A leucine at the end of a helix, just before the chain turns through a glycine, marks this site on a bacterial 4-hydroxybenzoyl-CoA thioesterase. The binder is a nanobody, numbered sequentially along its chain rather than by an antibody scheme. Every structure here, and every gain, loss or tie, is a computed estimate rather than a measurement.

Target sequence: MWEGTLPPCMIYDHLFRVRYAETDQMGVAHHAVYLVWFEMARVEWIRALGFPWGDIEASGYAQAVHQTHLNYRRPARFDQLLVMRVALVEMRGPRMRFGYRLHDAADFDQHSDDAETLSFGSIELVWVTRDGRPTRLPKDHPANTMFASMPAHPDWDA

Starting nanobody: QVQLVESGGGLVQAGGSLRLSCAASGRTSIPPTMAWFRQAPGKEREFVAAVAYSGKTYYADSVKGRFTISRDNAKNTVFLQMNSLKPEDTAVYYCAAGEVPVEELTVETAAYWGQGTQVTVSS

The two are predicted to dock like this:
């Protein structure tokens, strides 16, 4: 049983439905669209945290994908309601790594670990300047302050 | 399960101030947006203010300039500083949390609710 103050925990649950355009003729989602779903979950999380991605880009910084890891266990199908869970694995210098876990929304309970994981993976991103050179956010940048204070979840690495 | 516990309510004269606190606890992640709602007798629950993890805020028009929402992320606590209180501010104040941006938090989008704390502003 957990006791005392709440441990730092920051996991975002992005609810979405598989769109017709994302599937083949059998209604099965194409393996590549999972990267789009990862991106959407990350972008919507950052928006909900109060720092929309467009504001970060307007300040002169972007992220480039460095590595992706995807593991497929069960197919996703047209019109299926899904939950993509996203968490920060680590931030180190110019690099950020996010972990992802995909569940059927009908089976998902954010208060338990019982839901079947349909797919999981990770994405490592590198902060870049507009010229595409690796950088780090300045320490006084509001987005850096936010990310540096976030709980990390290294057990979510794929 | 996130538990939200409000405190700081009470009786105050018109023109006075109160500071509400809401502590979040539990075994699961705290949603990124925390907020205050209120419900006066005979009325529907209405939005008061919200604050995101980043510190971004959003206020109902009726409280702008008088109320200030803030949060302490290390303690998972949100505060509502209520100044220049009016009898119309009399209500039960509820803490809420959700996974949407501050501008989109409503009674329908909130995932967790506290039990409420009474604020009474006398003439």
């Amino acid at each position: 049983m957990w006791e005392g103050t709440l441990p730092p925990c920051m996991i975002y649950d992005h609810l979405f439905r598989v769109r017709y355009a994302e599937t083949d003729q059998m209604g099965v989602a194409h393996h590549a669209v999972y990267l789009v779903w990862f991106e959407m979950a990350r972008v919507e999380w950052i928006r909900a945290l109060g720092f929309p991605w467009g504001d970060i880009e307007a300040s002169g910084y972007a992220q480039a994908v460095h590595q992706t890891h995807l593991n497929y266990r069960r197919p996703a199908r047209f019109d299926q309601l899904l939950v993509m869970r996203v968490a920060l694995v680590e931030m180190r210098g110019p690099r950020m790594r996010f972990g992802y876990r995909l569940h059927d929304a009908a089976d998902f309970d954010q208060h338990s670990d019982d839901a079947e994981t349909l797919s999981f993976g990770s994405i490592e991103l590198v902060w870049v300047t507009r010229d595409g050179r690796p950088t780090r956010l300045p320490k006084d940048h509001p987005a850096n302050t936010m990310f540096a204070s976030m709980p990390a979840h290294p057990d979510w690495d794929a | 399960q996130v538990q939200l516990v409000e405190s700081g309510g009470g009786l105050v004269q018109a023109g006075g101030s109160l500071r509400l606190s809401c502590a979040a606890s539990g075994r699961t992640s705290i949603p990124p947006t925390m907020a205050w709602f209120r419900q006066a007798p005979g009325k529907e629950r209405e939005f008061v203010a919200a604050v995101a993890y980043s510190g971004k805020t959003y206020y109902a028009d009726s409280v702008k300039g008088r109320f200030t929402i803030s949060r302490d992320n290390a303690k998972n606590t949100v505060f509502l500083q209520m100044n220049s209180l009016k009898p119309e501010d009399t209500a039960v104040y509820y803490c809420a949390a959700g996974e949407v941006p501050v501008e989109e938090l409503t009674v329908e989008t909130a995932a967790y609710w506290g039990q409420g704390t009474q604020v009474t502003v006398s003439s």

At the start, the binder's CDR2 lies against target L49 and G50, CDR3 meets R47 and A48, and CDR1 reaches W2. Each trial alters the running best, initially this design.

Trial 1 combines G26S and R27W in CDR1 with Y53S in CDR2, and scores far below the start. R27 rests against target W2, G26 grazes it, and Y53 lies on target M10, L49 and M146. The variant has no reliable pose. Serine probably leaves that hydrophobic patch uncovered, though any of the replacements could be responsible.

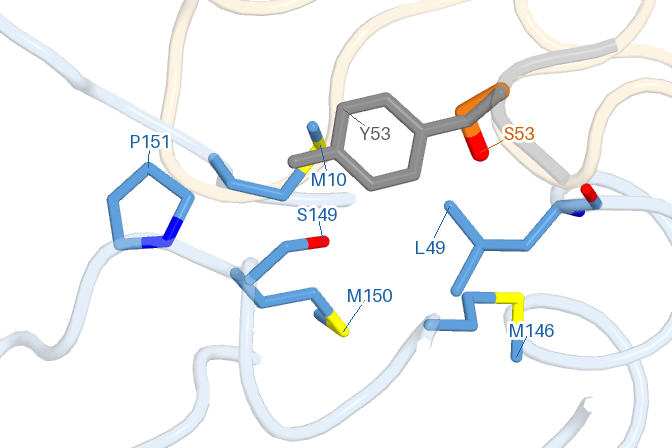
Y53S overlaid on the earlier pose near target M10, L49 and M146, with the old side chain gray, the new one orange and target residues blue. Each close-up shows one of several predicted models, with close polar atoms joined by dashes; the text goes by what most predictions agree on, which may be fewer bonds.

Trial 2, with S29T and I30L in CDR1 and S54R in CDR2, is predicted to bind far worse. S29 and I30 only brush target C9 and M10, whereas S54 hydrogen-bonds to the backbone of target L49 and G50. No dependable pose emerges, perhaps because arginine is too large for such a close approach.

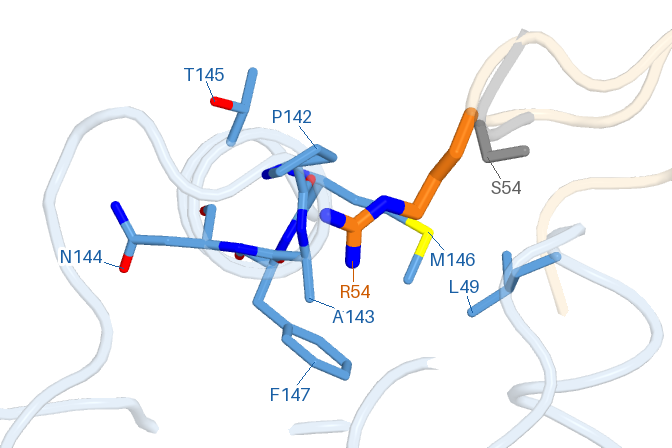
S54R overlaid on the earlier pose, beside target L49 and M146.

Trial 3 makes A52W, Y53W and S54T, all in CDR2, and is much less likely to bind, by the model. These neighbours sit around target L49, which A52 just reaches. Enlarging them together may overcrowd the loop, and the model cannot place it with confidence.

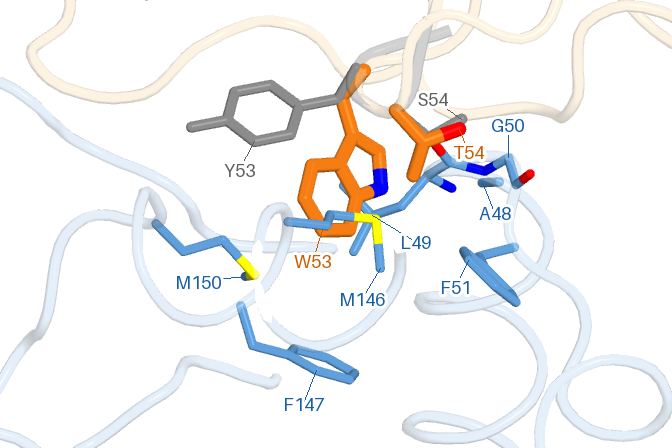
Y53W and S54T overlaid on the earlier pose, near target L49, G50 and M146.

Trial 4 makes E99N in CDR3 and is expected to be a much stronger binder. The glutamate only skims target Y12, A48 and Q110, while the asparagine lies against Y12 and makes a backbone hydrogen bond to it. The pose shifts, and binder T33 gains a hydrogen bond to the backbone of target A48. A shorter, neutral polar side chain seems to let the loop settle against the strand. This becomes the running best.

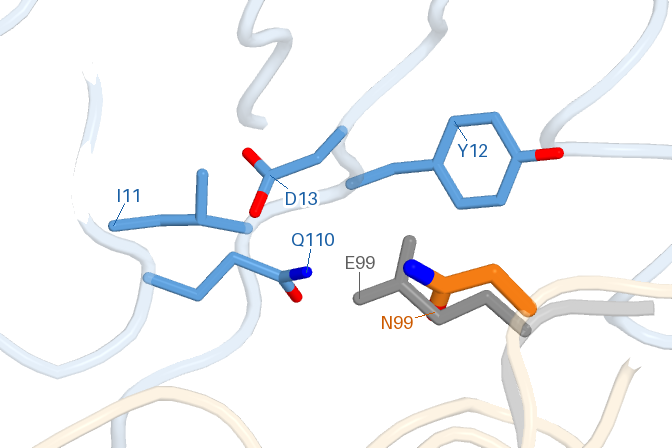
E99N with target I11, Y12, D13 and Q110.

In trial 5, T28V and P32D in CDR1 and Y112N in CDR3 score far below the running best. T28 hardly reaches target C9 and Y112 has no lasting contact, but P32 nestles against target Y12, A48 and L49. Putting a charge on that largely nonpolar surface may be why no clear pose remains.

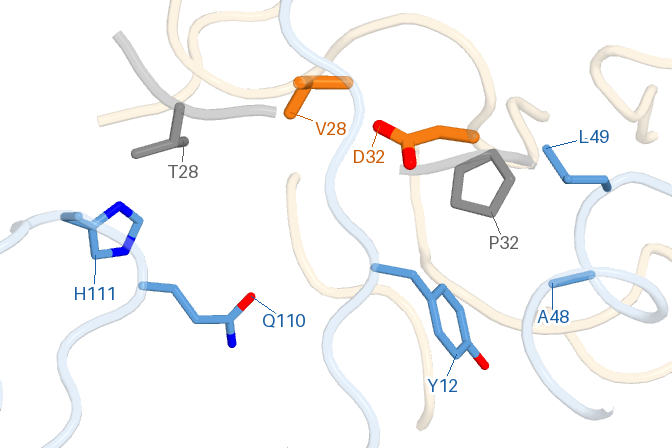
P32D and T28V overlaid on the earlier pose, with target Y12, A48 and L49.

Trial 6 makes Y53E alone and is predicted to bind much more weakly. In the running best, this CDR2 tyrosine covers target M10, L49, M146 and M150, and hydrogen-bonds to S149, including its backbone. With glutamate the pose becomes uncertain, plausibly because a carboxylate is costly to bury among methionines and cannot replace the ring's broad face.

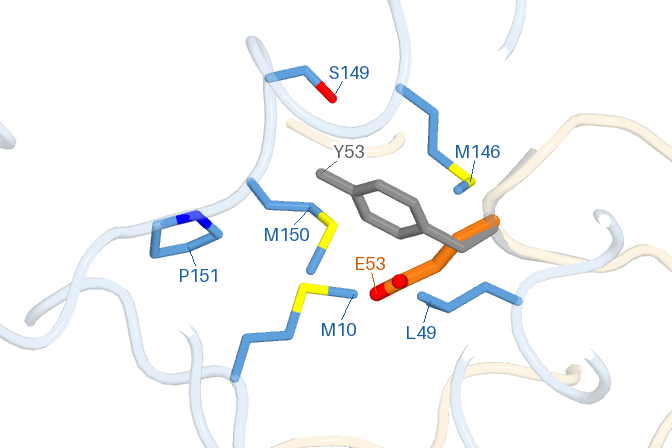
Y53E overlaid on the earlier pose, among target M10, L49, M146 and S149.

Trial 7 pairs K56L in CDR2 with N99M and P101E in CDR3, and is predicted to bind far worse. K56 touches target G50, N99 bonds to target Y12, and P101 leans on target R47 and A48. The variant has no settled pose, so there is no sign that the new glutamate pairs with R47, and the loss cannot be assigned to one replacement.

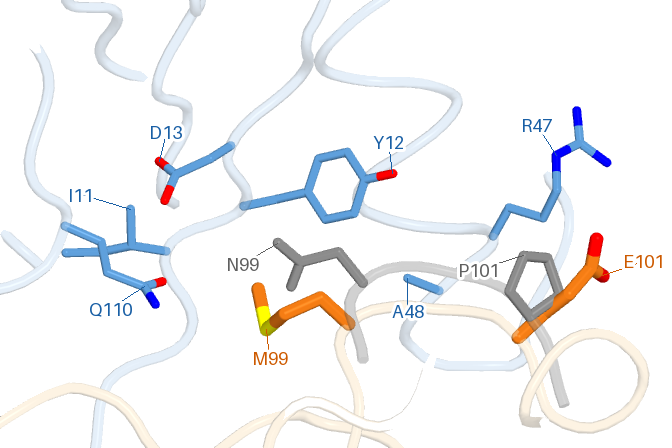
N99M and P101E with target Y12, R47 and A48.

With S29F and P32Y in CDR1 and Y112H in CDR3, trial 8 is expected to be a much weaker binder. S29 now hydrogen-bonds to the backbone of target C9 and I11, P32 sits by target Y12, A48 and L49, and Y112 still has no stable partner. No trustworthy pose is found; tyrosine may be too bulky for the proline's place.

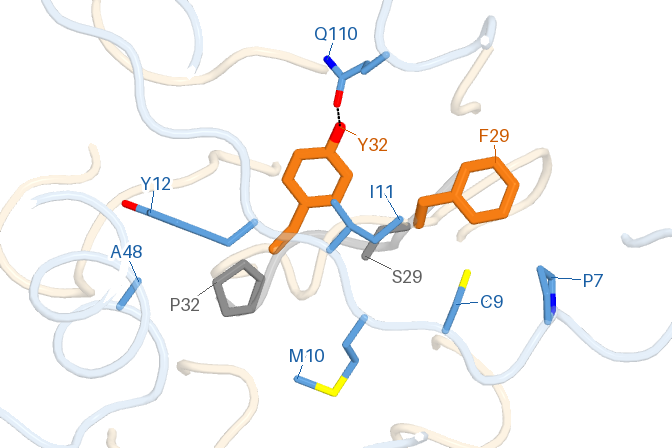
S29F and P32Y with target C9, I11, Y12 and A48.

Trial 9 brings S29W and P32I in CDR1 and A52N in CDR2, and scores far below the running best. It removes the serine hydroxyl, the proline ring and the small alanine beside target A48, L49 and G50. The pose is unresolved. Isoleucine keeps position 32 nonpolar, but does not constrain the backbone as proline does.

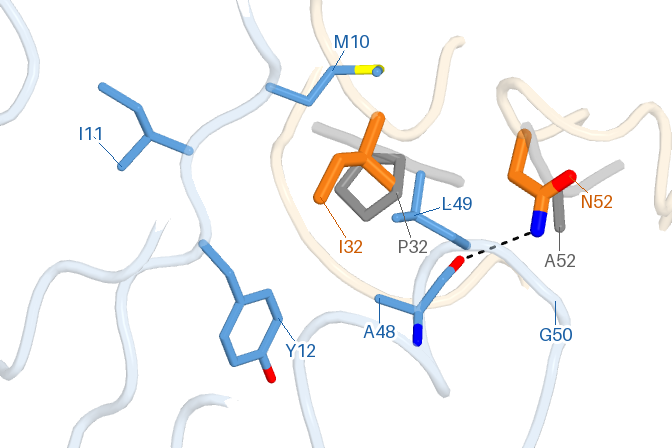
P32I and A52N near target Y12, A48, L49 and G50.

Trial 10 makes P32A, K56W and P101F, one in each CDR, and is far less likely to bind, by the model. Both prolines lie against the target helix at A48, and the lysine touches target G50. Losing the prolines may loosen the loops, or the new aromatics may crowd the helix; without a credible pose, the two cannot be told apart.

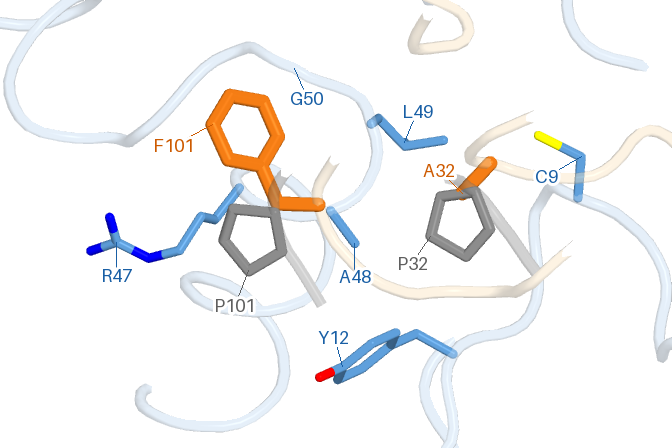
P32A and P101F beside target R47, A48 and L49.

Trial 11 combines S29F and T33V in CDR1 with K56R in CDR2, and is predicted to bind better. F29 and V33 only graze the target, giving up the hydrogen bonds of S29 and T33. R56 keeps the contact with target G50 and adds a salt bridge to target D55. Binder I30 also gains contacts with target P8 and P151 and a backbone hydrogen bond with C9. These gains appear to outweigh the losses, though no single replacement can be credited, and S29F alone seems unlikely to explain trial 8. All three are carried into the running best.

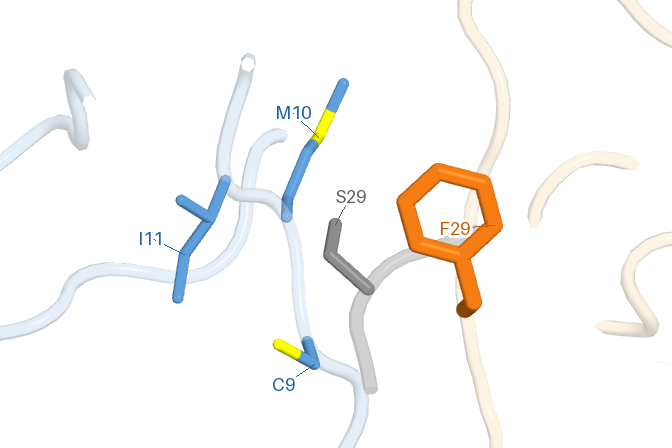
S29F beside target C9, M10 and I11.

Trial 12, with P32L and V33D in CDR1 and N99F in CDR3, is predicted to bind much more weakly. P32 and N99 both meet target Y12, and V33 brushes target A48. Larger side chains may compete for room at Y12 while a charge arrives near the helix, but no firm pose is available to check.

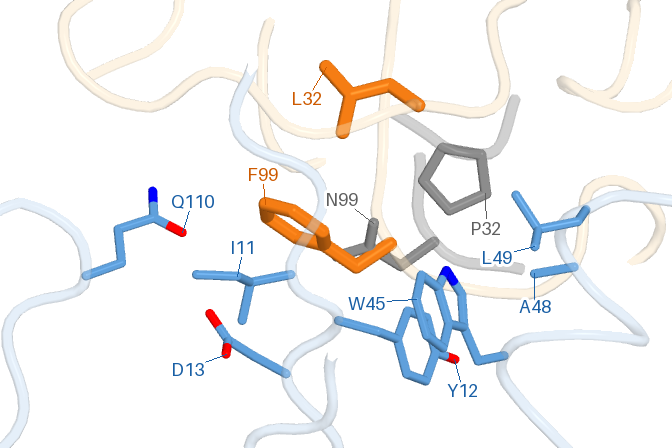
N99F and P32L overlaid on the earlier pose, around target Y12 and A48.

In trial 13, T28L and P32L in CDR1 and V100Y in CDR3 score far below the running best. T28 by now touches target W2 and pairs backbone to backbone with target C9, while V100 scarcely meets target A48. The binder cannot be placed reliably. Losing P32 is again a suspect, though not an isolated one.

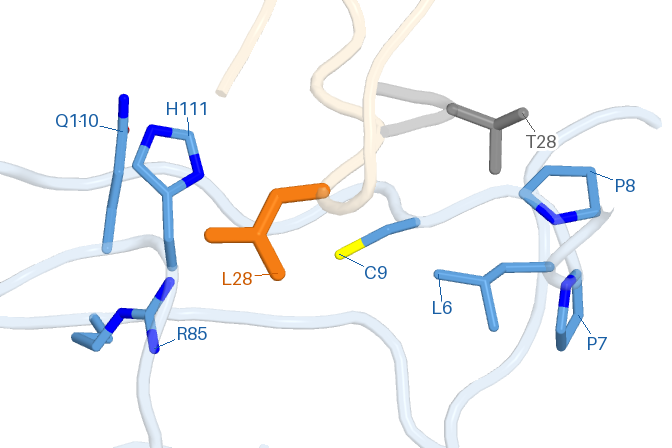
T28L overlaid on the earlier pose, near target L6, P8 and C9.

Trial 14 makes Y53W and S54L in CDR2 and V100A in CDR3, and is expected to be a far weaker binder. Tryptophan stays aromatic but lacks the hydroxyl that can reach target S149, and leucine adds bulk against target G50. Either could explain the lack of a definite pose more readily than trimming the marginal V100.

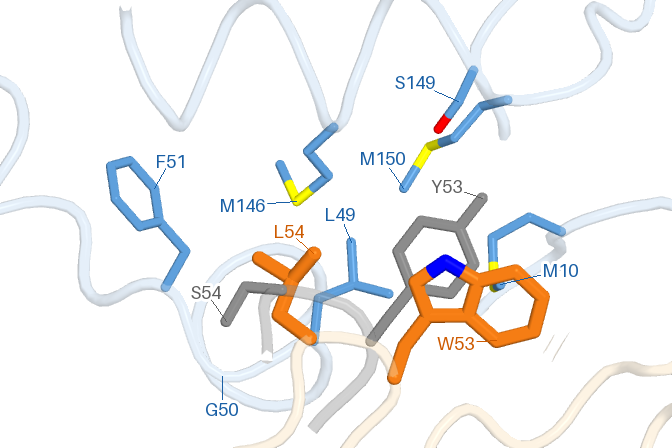
Y53W and S54L with target L49, G50, M146 and S149.

Trial 15 makes A52V alone and is predicted to bind far worse. This CDR2 alanine has only glancing contact with target A48, L49 and G50, yet valine leaves no convincing pose. The contacts do not explain so large an effect. Lack of room is a reasonable inference, consistent with the tryptophan and asparagine variants.

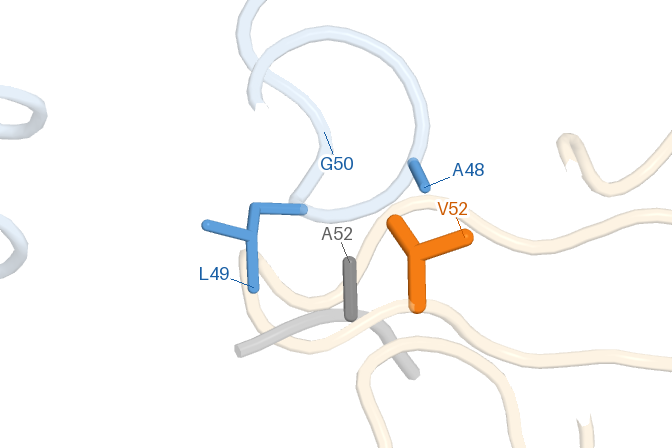
A52V beside target A48, L49 and G50.

Trial 16 makes S54G in CDR2 and scores about level with the running best, which keeps its serine. Glycine retains the backbone hydrogen bond with target L49 but loses the serine's other bonds and its contact with target G50. Binder T28 gains target L6, while I30 loses target P8. Small size and main-chain pairing seem to matter more here than the hydroxyl.

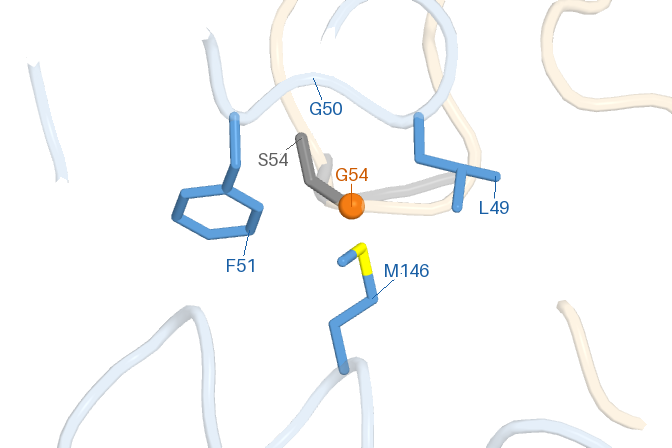
S54G with target L49, G50, F51 and M146.

Trial 17 makes Y53D in CDR2 and is much less likely to bind, by the model. The tyrosine's contacts with the target methionines, L49 and S149 give way to an uncertain pose. As with glutamate, an acid seems poorly suited to this hydrophobic patch.

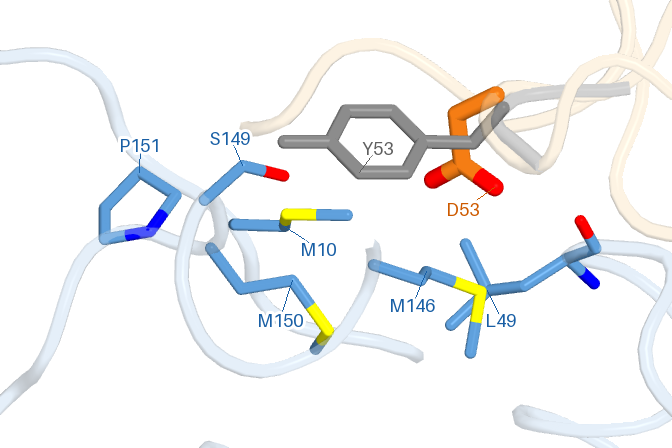
Y53D overlaid on the earlier pose, among target M10, L49, M146 and M150.

The overall best is the design from trial 11, carrying S29F, T33V, K56R and E99N. It is predicted to bind far better than the start, with a confidently modelled interface.

Final nanobody: QVQLVESGGGLVQAGGSLRLSCAASGRTFIPPVMAWFRQAPGKEREFVAAVAYSGRTYYADSVKGRFTISRDNAKNTVFLQMNSLKPEDTAVYYCAAGNVPVEELTVETAAYWGQGTQVTVSS

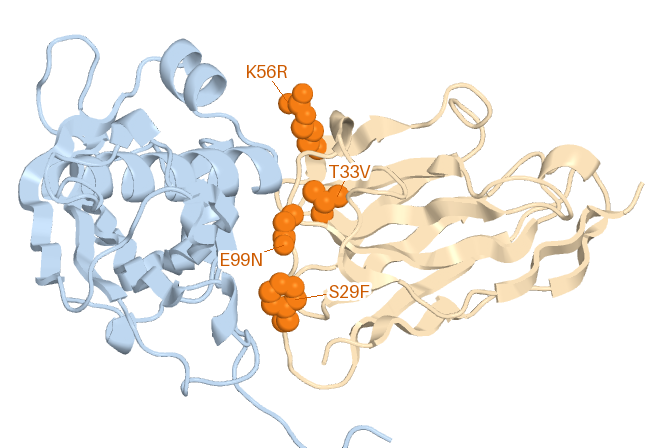
The final complex, with the target pale blue, the binder pale orange and side chains that differ from the start as orange spheres.

Against this target, the predictions favor a tyrosine at binder position 53, covering target M10, L49, M146 and M150 and bonding to S149. Its neighbours do best small: alanine at 52, and serine or glycine at 54 for backbone pairing with target L49. Asparagine at 99 suits target Y12. Arginine at 56 reaches target D55, though its benefit is not isolated.

Binder T28 and I30 pair with the backbone of target C9, and Y112 hydrogen-bonds to target Q110 in the final design. The prolines at 32 and 101, against the target helix, look worth keeping, although neither is replaced on its own. The predictions argue most clearly against an acid at 53, glutamate at 99 and even modest extra bulk at 52, and more tentatively against larger side chains at 54 or 99.